# Redesigning a nanobody against CutA, change by change

Target, divalent-cation tolerance protein CutA: MFSIVYITAGDMEEARSIGRKLVEARLAACANIFPITSVFRWKGKIDESDEFGIIVKTRTDKVKEIENTVKKIHSYEVPCVVSFKLDEGSKEYFKWIKESVEE

Starting nanobody, numbered sequentially rather than by an antibody scheme: QVQLVESGGGLVQAGGSLRLSCAASGFTVSGKKAHWYRQAPGKEREWVAAIYGEEAVTHYADSVKGRFTISRDNAKNTVYLQMNSLKPEDTAVYYCNVQSYFNGIIEEDYWGQGTQVTVSS

Computed backbone of the complex, before any changes:
């Protein structure tokens, strides 16, 4: 079973730091980092901010540990860390994910 | 009353070391992002280092990487900057800043009044 975890961060340096830590710890096979614009309601007001999205690819059984790790290294008080399962995909790519993630 | 107070600045010869302290009162530094900035006479304030997260993730400006170390002691509610191998170019007023973030929005933004560091050749 394989999943992606979607994480947001306030700048590229933090996004790279999160991605690197997860891959180095073998909690994720890779991290894809991209700029985003966020629009949200906060304290009764519509706000916008420029952030970075992070998609990491991993085994489903690592999702909880990724969430716990990100909460400890993130500069946000309440970081976005959400996941969803992958139904189908390249068998060779899934094999690579499995080999890259710790048992 | 919210306050950040820097200390530990002074005059030091090139190659020397200083340890700056930033003591917080009226709020806790735990769970927030702390920074050190510096400003030399006639120059704009520049970022030096940051620390955040429970596991103390750190980042440094290229000009100080390998020479400076940011740290914190949550029990003493204090942030530190250990400055080694000091150069005359490090001469500046050093400021402590503590912020909280949500979705890229700064909710709290506290600054100290600064401490002078002077490095003689």
């Amino acid at each position: 079973m394989f999943s992606i975890v979607y994480i947001t961060a306030g700048d590229m340096e933090e996004a790279r730091s999160i991605g690197r830590k997860l891959v180095e710890a073998r909690l994720a096979a890779c991290a894809n980092i991209f700029p985003i614009t966020s629009v949200f309601r906060w304290k009764g007001k519509i706000d916008e901010s420029d952030e970075f999205g992070i998609i990491v690819k991993t085994r489903t059984d690592k999702v909880k540990e990724i969430e716990n790790t990100v909460k400890k290294i993130h500069s946000y008080e309440v970081p976005c860390v959400v996941s969803f399962k992958l139904d189908e995909g390249s068998k060779e790519y899934f094999k690579w994910i499995k080999e890259s993630v710790e048992e | 009353q919210v306050q950040l107070v820097e200390s530990g600045g002074g005059l030091v010869q090139a190659g020397g070391s200083l340890r700056l302290s930033c003591a917080a009162s009226g709020f806790t530094v735990s769970g927030k992002k702390a920074h050190w900035y510096r400003q030399a006479p006639g120059k704009e304030r520049e970022w030096v280092a940051a620390i955040y997260g429970e596991e103390a993730v750190t980042h440094y400006a290229d000009s100080v990487k390998g020479r400076f170390t940011i740290s914190r002691d949550n029990a003493k509610n204090t942030v530190y900057l250990q400055m080694n191998s000091l150069k005359p170019e490090d001469t500046a007023v050093y400021y402590c800043n503590v912020q909280s973030y949500f979705n890229g929005i700064i909710e709290e933004d506290y600054w100290g009044q600064g401490t002078q560091v002077t490095v003689s050749s």

All structures and shifts in binding below were predicted, not measured.

## Round 1: V57L

Binder V57, in CDR2, was lengthened to leucine. Its contacts were unknown, because the starting design could not be placed reliably on CutA. Predicted binding was reduced, and valine stayed. The variant's placement was also uncertain, leaving no contacts to interpret.

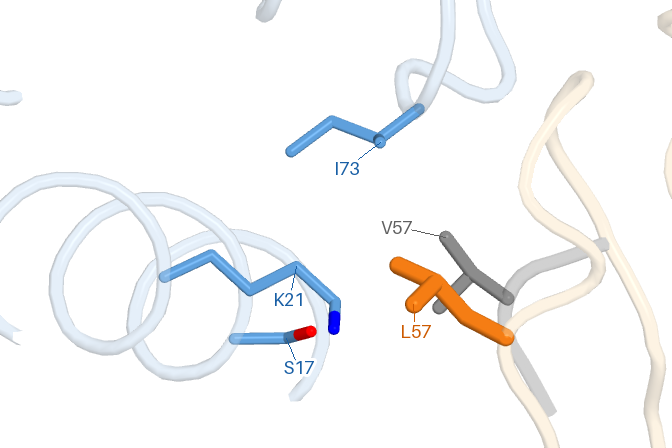
V57L with target S17, K21 and I73, the old side chain in gray, the new in orange and target residues in blue. Each close-up shows one of several predicted models, with close polar atoms joined by dashes; the text follows the consensus of the predictions, so the two can differ.

## Round 2: G53D

G53 in CDR2, its partners likewise unknown, became aspartate. Computed binding went down, and the change was dropped. No clear pose emerged, but the added bulk, negative charge or lost flexibility may have been unfavorable.

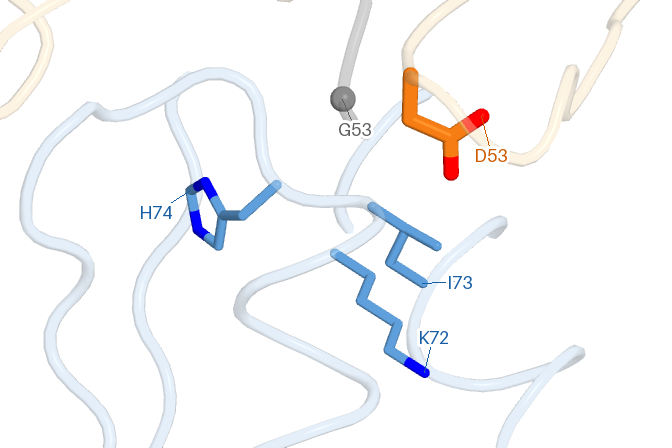
G53D with target K72, I73 and H74.

## Round 3: Y52L

Leucine replaced Y52, another CDR2 residue without assigned contacts. The variant was a poorer predicted binder and was discarded. Its pose remained unresolved, though the result suggested that a large aromatic ring was useful here.

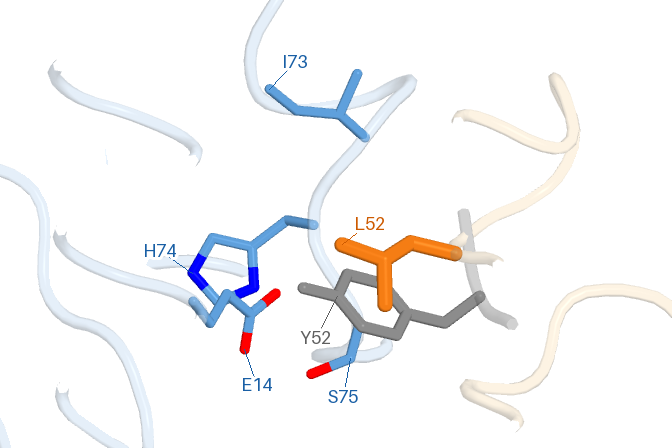
Y52L with target E14, I73, H74 and S75.

## Round 4: Y101V

In CDR3, Y101, whose contacts were also undefined, was shortened to valine. Predicted binding was essentially unchanged, so tyrosine stayed. The variant could be placed, with V101 against target Y76, and the ring at binder position 101 appeared dispensable.

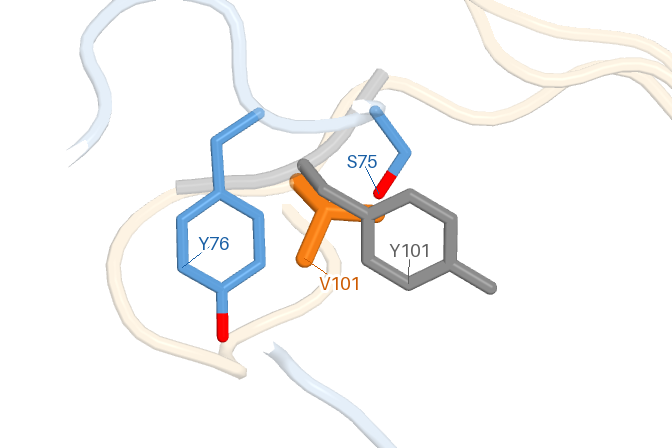
Y101V with target S75 and Y76.

## Round 5: G31R

G31 in CDR1, with no known partner, became arginine. The predicted effect was positive, making this the best design so far. The nanobody now had a defined pose, with R31 resting against target E77. A long, positive side chain plausibly suited that acidic neighbor.

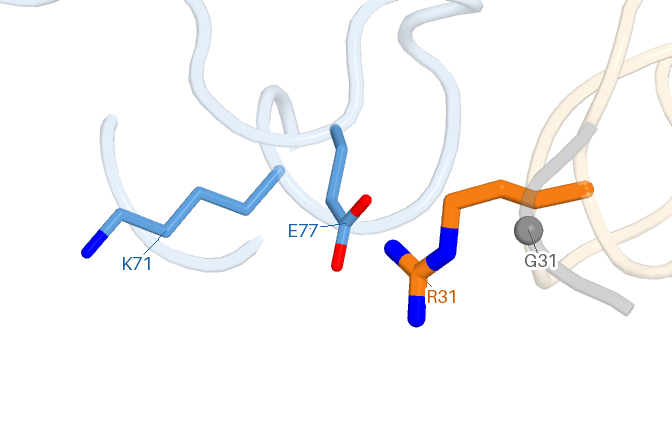
G31R with target K71 and E77.

## Round 6: R31E + Y52W

Binder R31, which touched target E77, became glutamate, while Y52, which lay against target E14 and S75, became tryptophan. Computed binding went down sharply, and neither change was kept. The pose became uncertain. Repulsion between binder E31 and target E77 was a plausible cause, but this round could not separate the two changes.

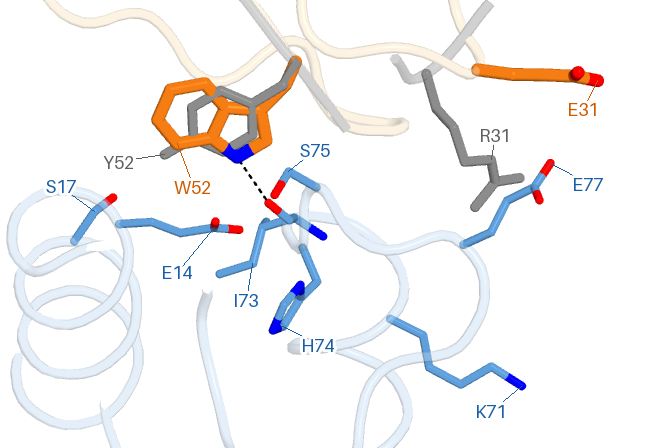
R31E + Y52W with target E14, S17, S75 and E77.

## Round 7: V57L

V57L was tried on the design carrying R31, where the valine nestled against target K21 and I73. The variant was less likely to bind, by the model, and was set aside. It had no reliable placement. Together with round 1, this suggested that compact valine fitted the spot better than leucine.

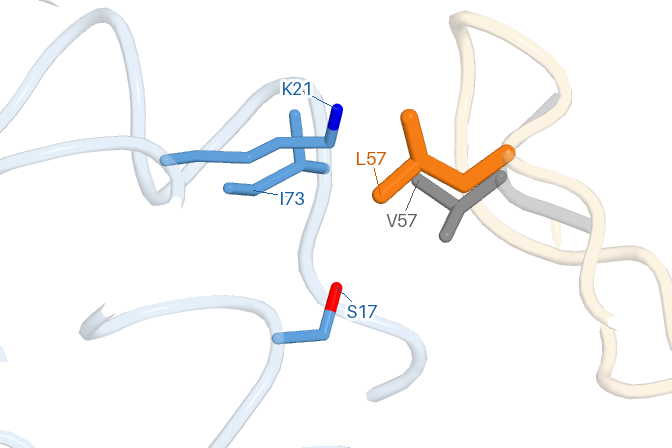
V57L with target S17, K21 and I73.

## Round 8: V57A + G104Y

Binder V57, beside target K21 and I73, shrank to alanine, and CDR3 residue G104, whose backbone hydrogen-bonded to target Y76, became tyrosine. Predicted binding was greatly reduced, and the pair was rejected. No dependable pose remained. Alanine may have given up hydrophobic contact, tyrosine may have crowded the loop, or both.

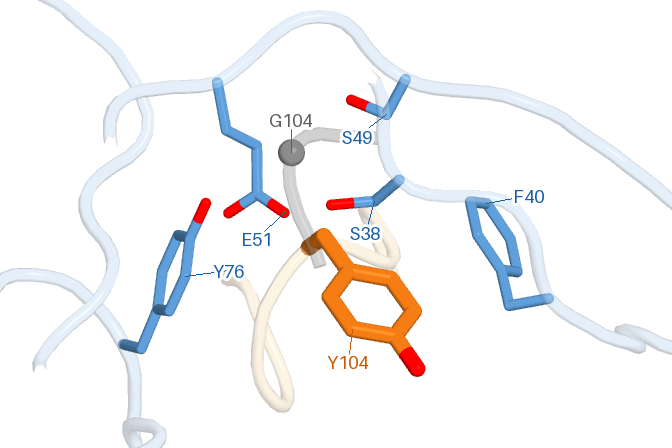
G104Y with target S38, F40, S49, E51 and Y76.

## Round 9: G53W + G104Y

Two binder glycines received aromatic side chains: G53, which only grazed target K72, I73 and H74, and G104, bonded through its backbone to target Y76. The predicted effect was strongly negative, so both glycines stayed. The variant could not be positioned with confidence. Large rings might have obstructed close backbone approaches, although neither change was tested alone.

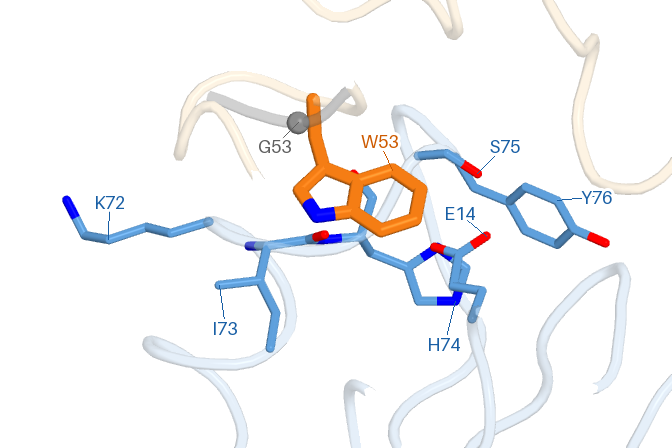
G53W, laid onto the earlier design's pose, with target K72, I73, H74 and their neighbors.

## Round 10: R31K

Lysine replaced binder R31, the neighbor of target E77. Computed binding held about level, and arginine was retained. K31 only brushed that glutamate; binder Y52 gained contact with target I73 and H74, while binder K33 lost a salt bridge to target E14. Either positive residue seemed adequate at position 31.

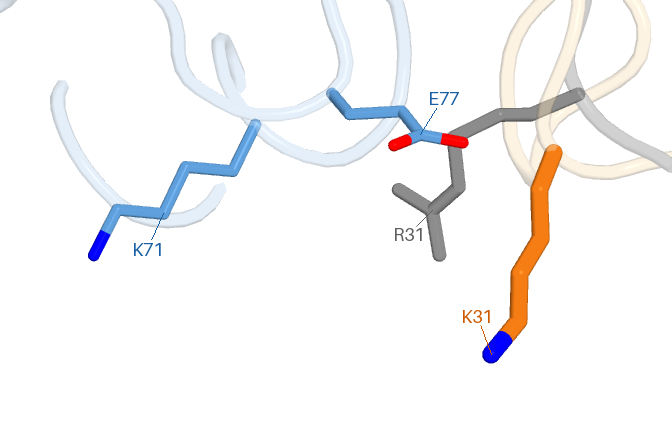
R31K with target K71 and E77.

## Round 11: E54R

CDR2 residue E54, which leaned on target K72 and shared a backbone-to-backbone hydrogen bond with it, became arginine. The predicted effect was roughly neutral, and glutamate stayed. R54 preserved both contacts and bonded to the backbone of target K71, while binder R31 and E55 gained salt bridges to target E77 and K72, respectively. Exposed polar contacts often barely repay the cost of displacing water, which may explain the result.

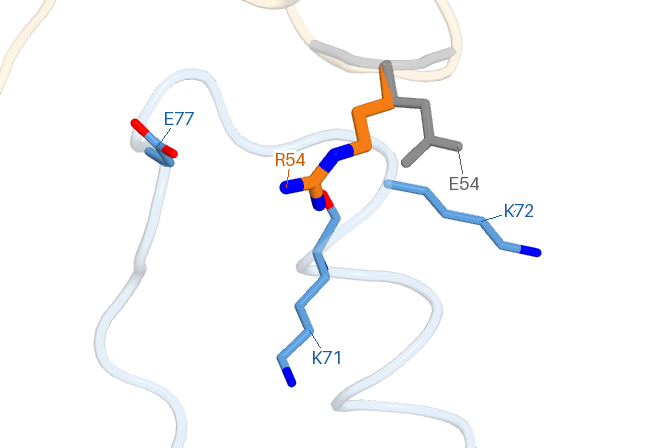
E54R with target K71, K72 and E77.

## Round 12: H59R

H59 in CDR2, which touched target E13, became arginine. Predicted binding was about the same, so histidine remained. R59 formed salt bridges with target D11 and E13, bonded to the latter's backbone and touched target E14. Among other shifts, however, binder K33 lost its bridges to target D11 and E14. The two positive side chains probably competed for one acidic patch.

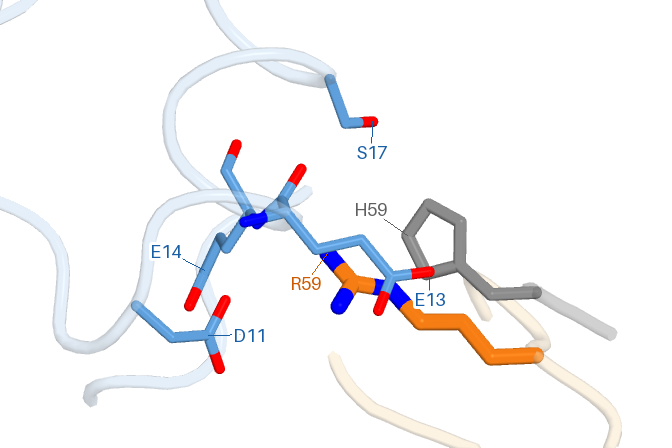
H59R with target D11, E13, E14 and S17.

## Round 13: E55W

Tryptophan replaced E55 in CDR2, which lay against target K72 and I73 and bonded backbone to backbone with the former. Predicted binding improved, and W55 joined the best design so far. Its partners were the same, so the contacts alone did not explain the gain. The broad ring may have covered the isoleucine and the lysine's hydrocarbon stem more fully.

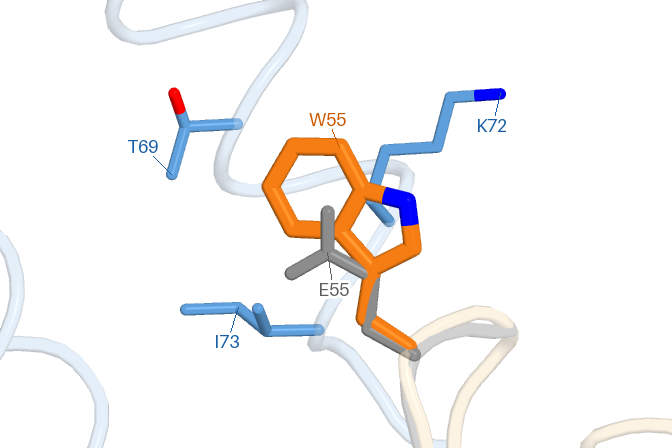
E55W with target T69, K72 and I73.

## Round 14: Y101K + I105L

In CDR3, Y101, against target Y76, became lysine, and I105, against target F40 and D47, became leucine. The result was a better predicted binder, and both changes were carried forward. Each residue kept its partners, and L105 also reached target S49. Leucine's shape may have fitted more closely, but neither change could be credited alone.

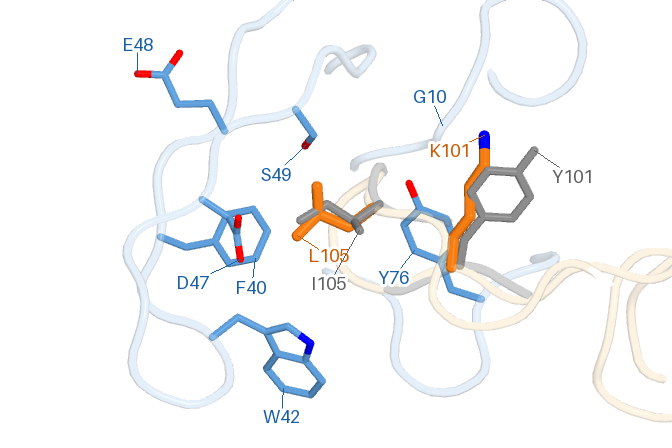
Y101K + I105L with target F40, D47, S49 and Y76.

## Round 15: Y52W

Binder Y52, lying against target E14 and S75, became tryptophan, this time alone. Computed binding went up, and the change was kept. W52 extended its contacts to target E13 and S17 and hydrogen-bonded to the backbone of target I73. Binder K33, K101 and E107 gained polar contacts with target E13, G10 and W42, respectively, though K33 left target S75.

The larger ring, with its hydrogen-bond donor, probably spanned this surface better. The loss in round 6 now pointed toward R31E, although the surrounding design differed.

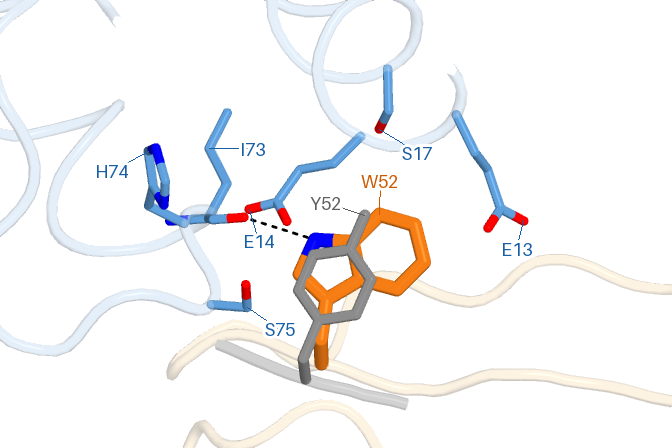
Y52W with target E13, E14, S17, I73 and S75.

## Round 16: E54F

Binder E54 became phenylalanine. By now the glutamate had a salt bridge to target K72, besides its packing and backbone bond. The variant was a much poorer predicted binder and was discarded. F54 retained only the backbone bond, binder R31 lost a hydrogen bond to the backbone of target K71, and binder E107 stopped packing against target W42. Since arginine had been tolerated earlier, position 54 seemed to favor a long polar side chain more than negative charge specifically.

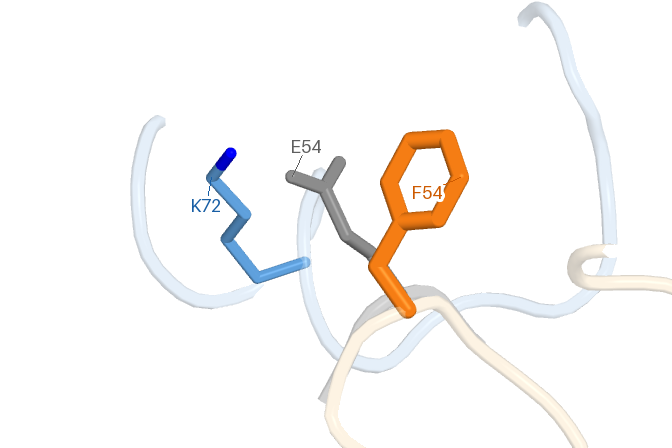
E54F with target K72.

## Round 17: K32E + E54M

K32 in CDR1, in faint contact with target S75, became glutamate, and binder E54, the partner of target K72, became methionine. Computed binding fell steeply, and both changes were dropped. E32 had no lasting contact, while M54 kept the packing and backbone bond without the salt bridge. Lost polarity at 54, or new negative charge near an acidic target surface, could have been responsible.

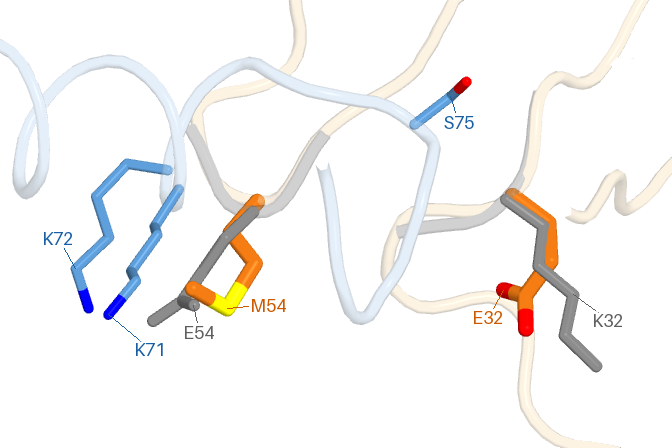
K32E + E54M with target K71, K72 and S75.

## Round 18: K33R + F102L

K33 in CDR1, salt-bridged to target D11 and E13, became arginine, and F102 in CDR3, against target F40 and W42, became leucine. By the model, this variant was far less likely to bind, and it was not kept. R33 added a bridge to target E14, but L102 lost target F40. Binder H59 also lost target E13, and binder E107 its bridge to target K43. Weaker aromatic packing or a disturbed charge network could each have contributed.

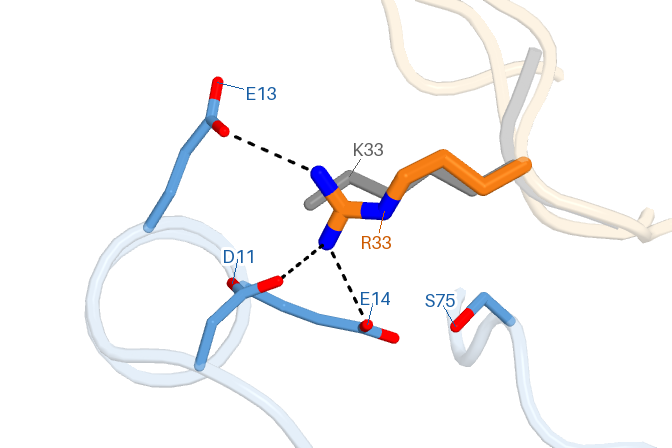
K33R with target D11, E13, E14 and S75.

## The resulting design

The best design overall came from round 15 and carried G31R + Y52W + E55W + Y101K + I105L. It was a far better predicted binder than the start, with moderate confidence in its modelled interface.

Final sequence: QVQLVESGGGLVQAGGSLRLSCAASGFTVSRKKAHWYRQAPGKEREWVAAIWGEWAVTHYADSVKGRFTISRDNAKNTVYLQMNSLKPEDTAVYYCNVQSKFNGLIEEDYWGQGTQVTVSS

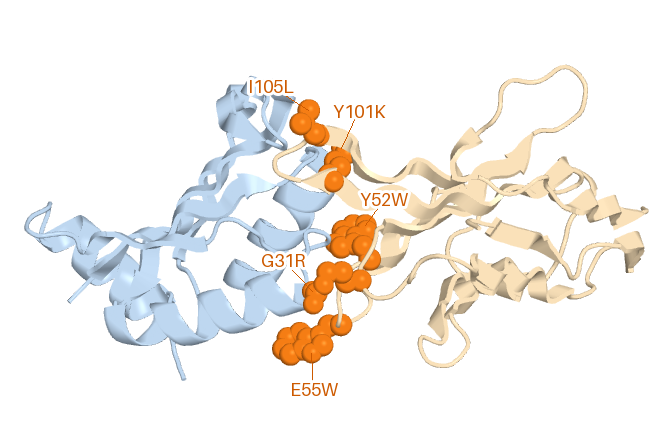
The final complex, with the target in pale blue, the binder in pale orange and side chains that differ from the start as orange spheres.

## What CutA wants from a binder

The predictions favored large aromatic side chains in CDR2: W52 across target E13, E14, S17 and S75, and W55 over target K72 and I73. Nearby, they preferred glycine at binder position 53, a long polar residue at 54 and compact valine at 57. In CDR1, arginine or lysine suited position 31, while K33 paired with target D11 and E13.

In CDR3, the favored design set hydrophobic F102 against target F40 and W42, and L105 against target F40, D47 and S49. Binder K101 and the G104 backbone met target Y76, and binder E107 paired with target K43.

The predictions argued against leucine at binder positions 52 or 57, aspartate at 53 and phenylalanine at 54. Acidic residues at 31 or 32, bulky rings at 53 or 104, V57A, E54M and K33R + F102L were also suspect, but only on the evidence of paired changes. Extra salt bridges alone brought no predicted gain.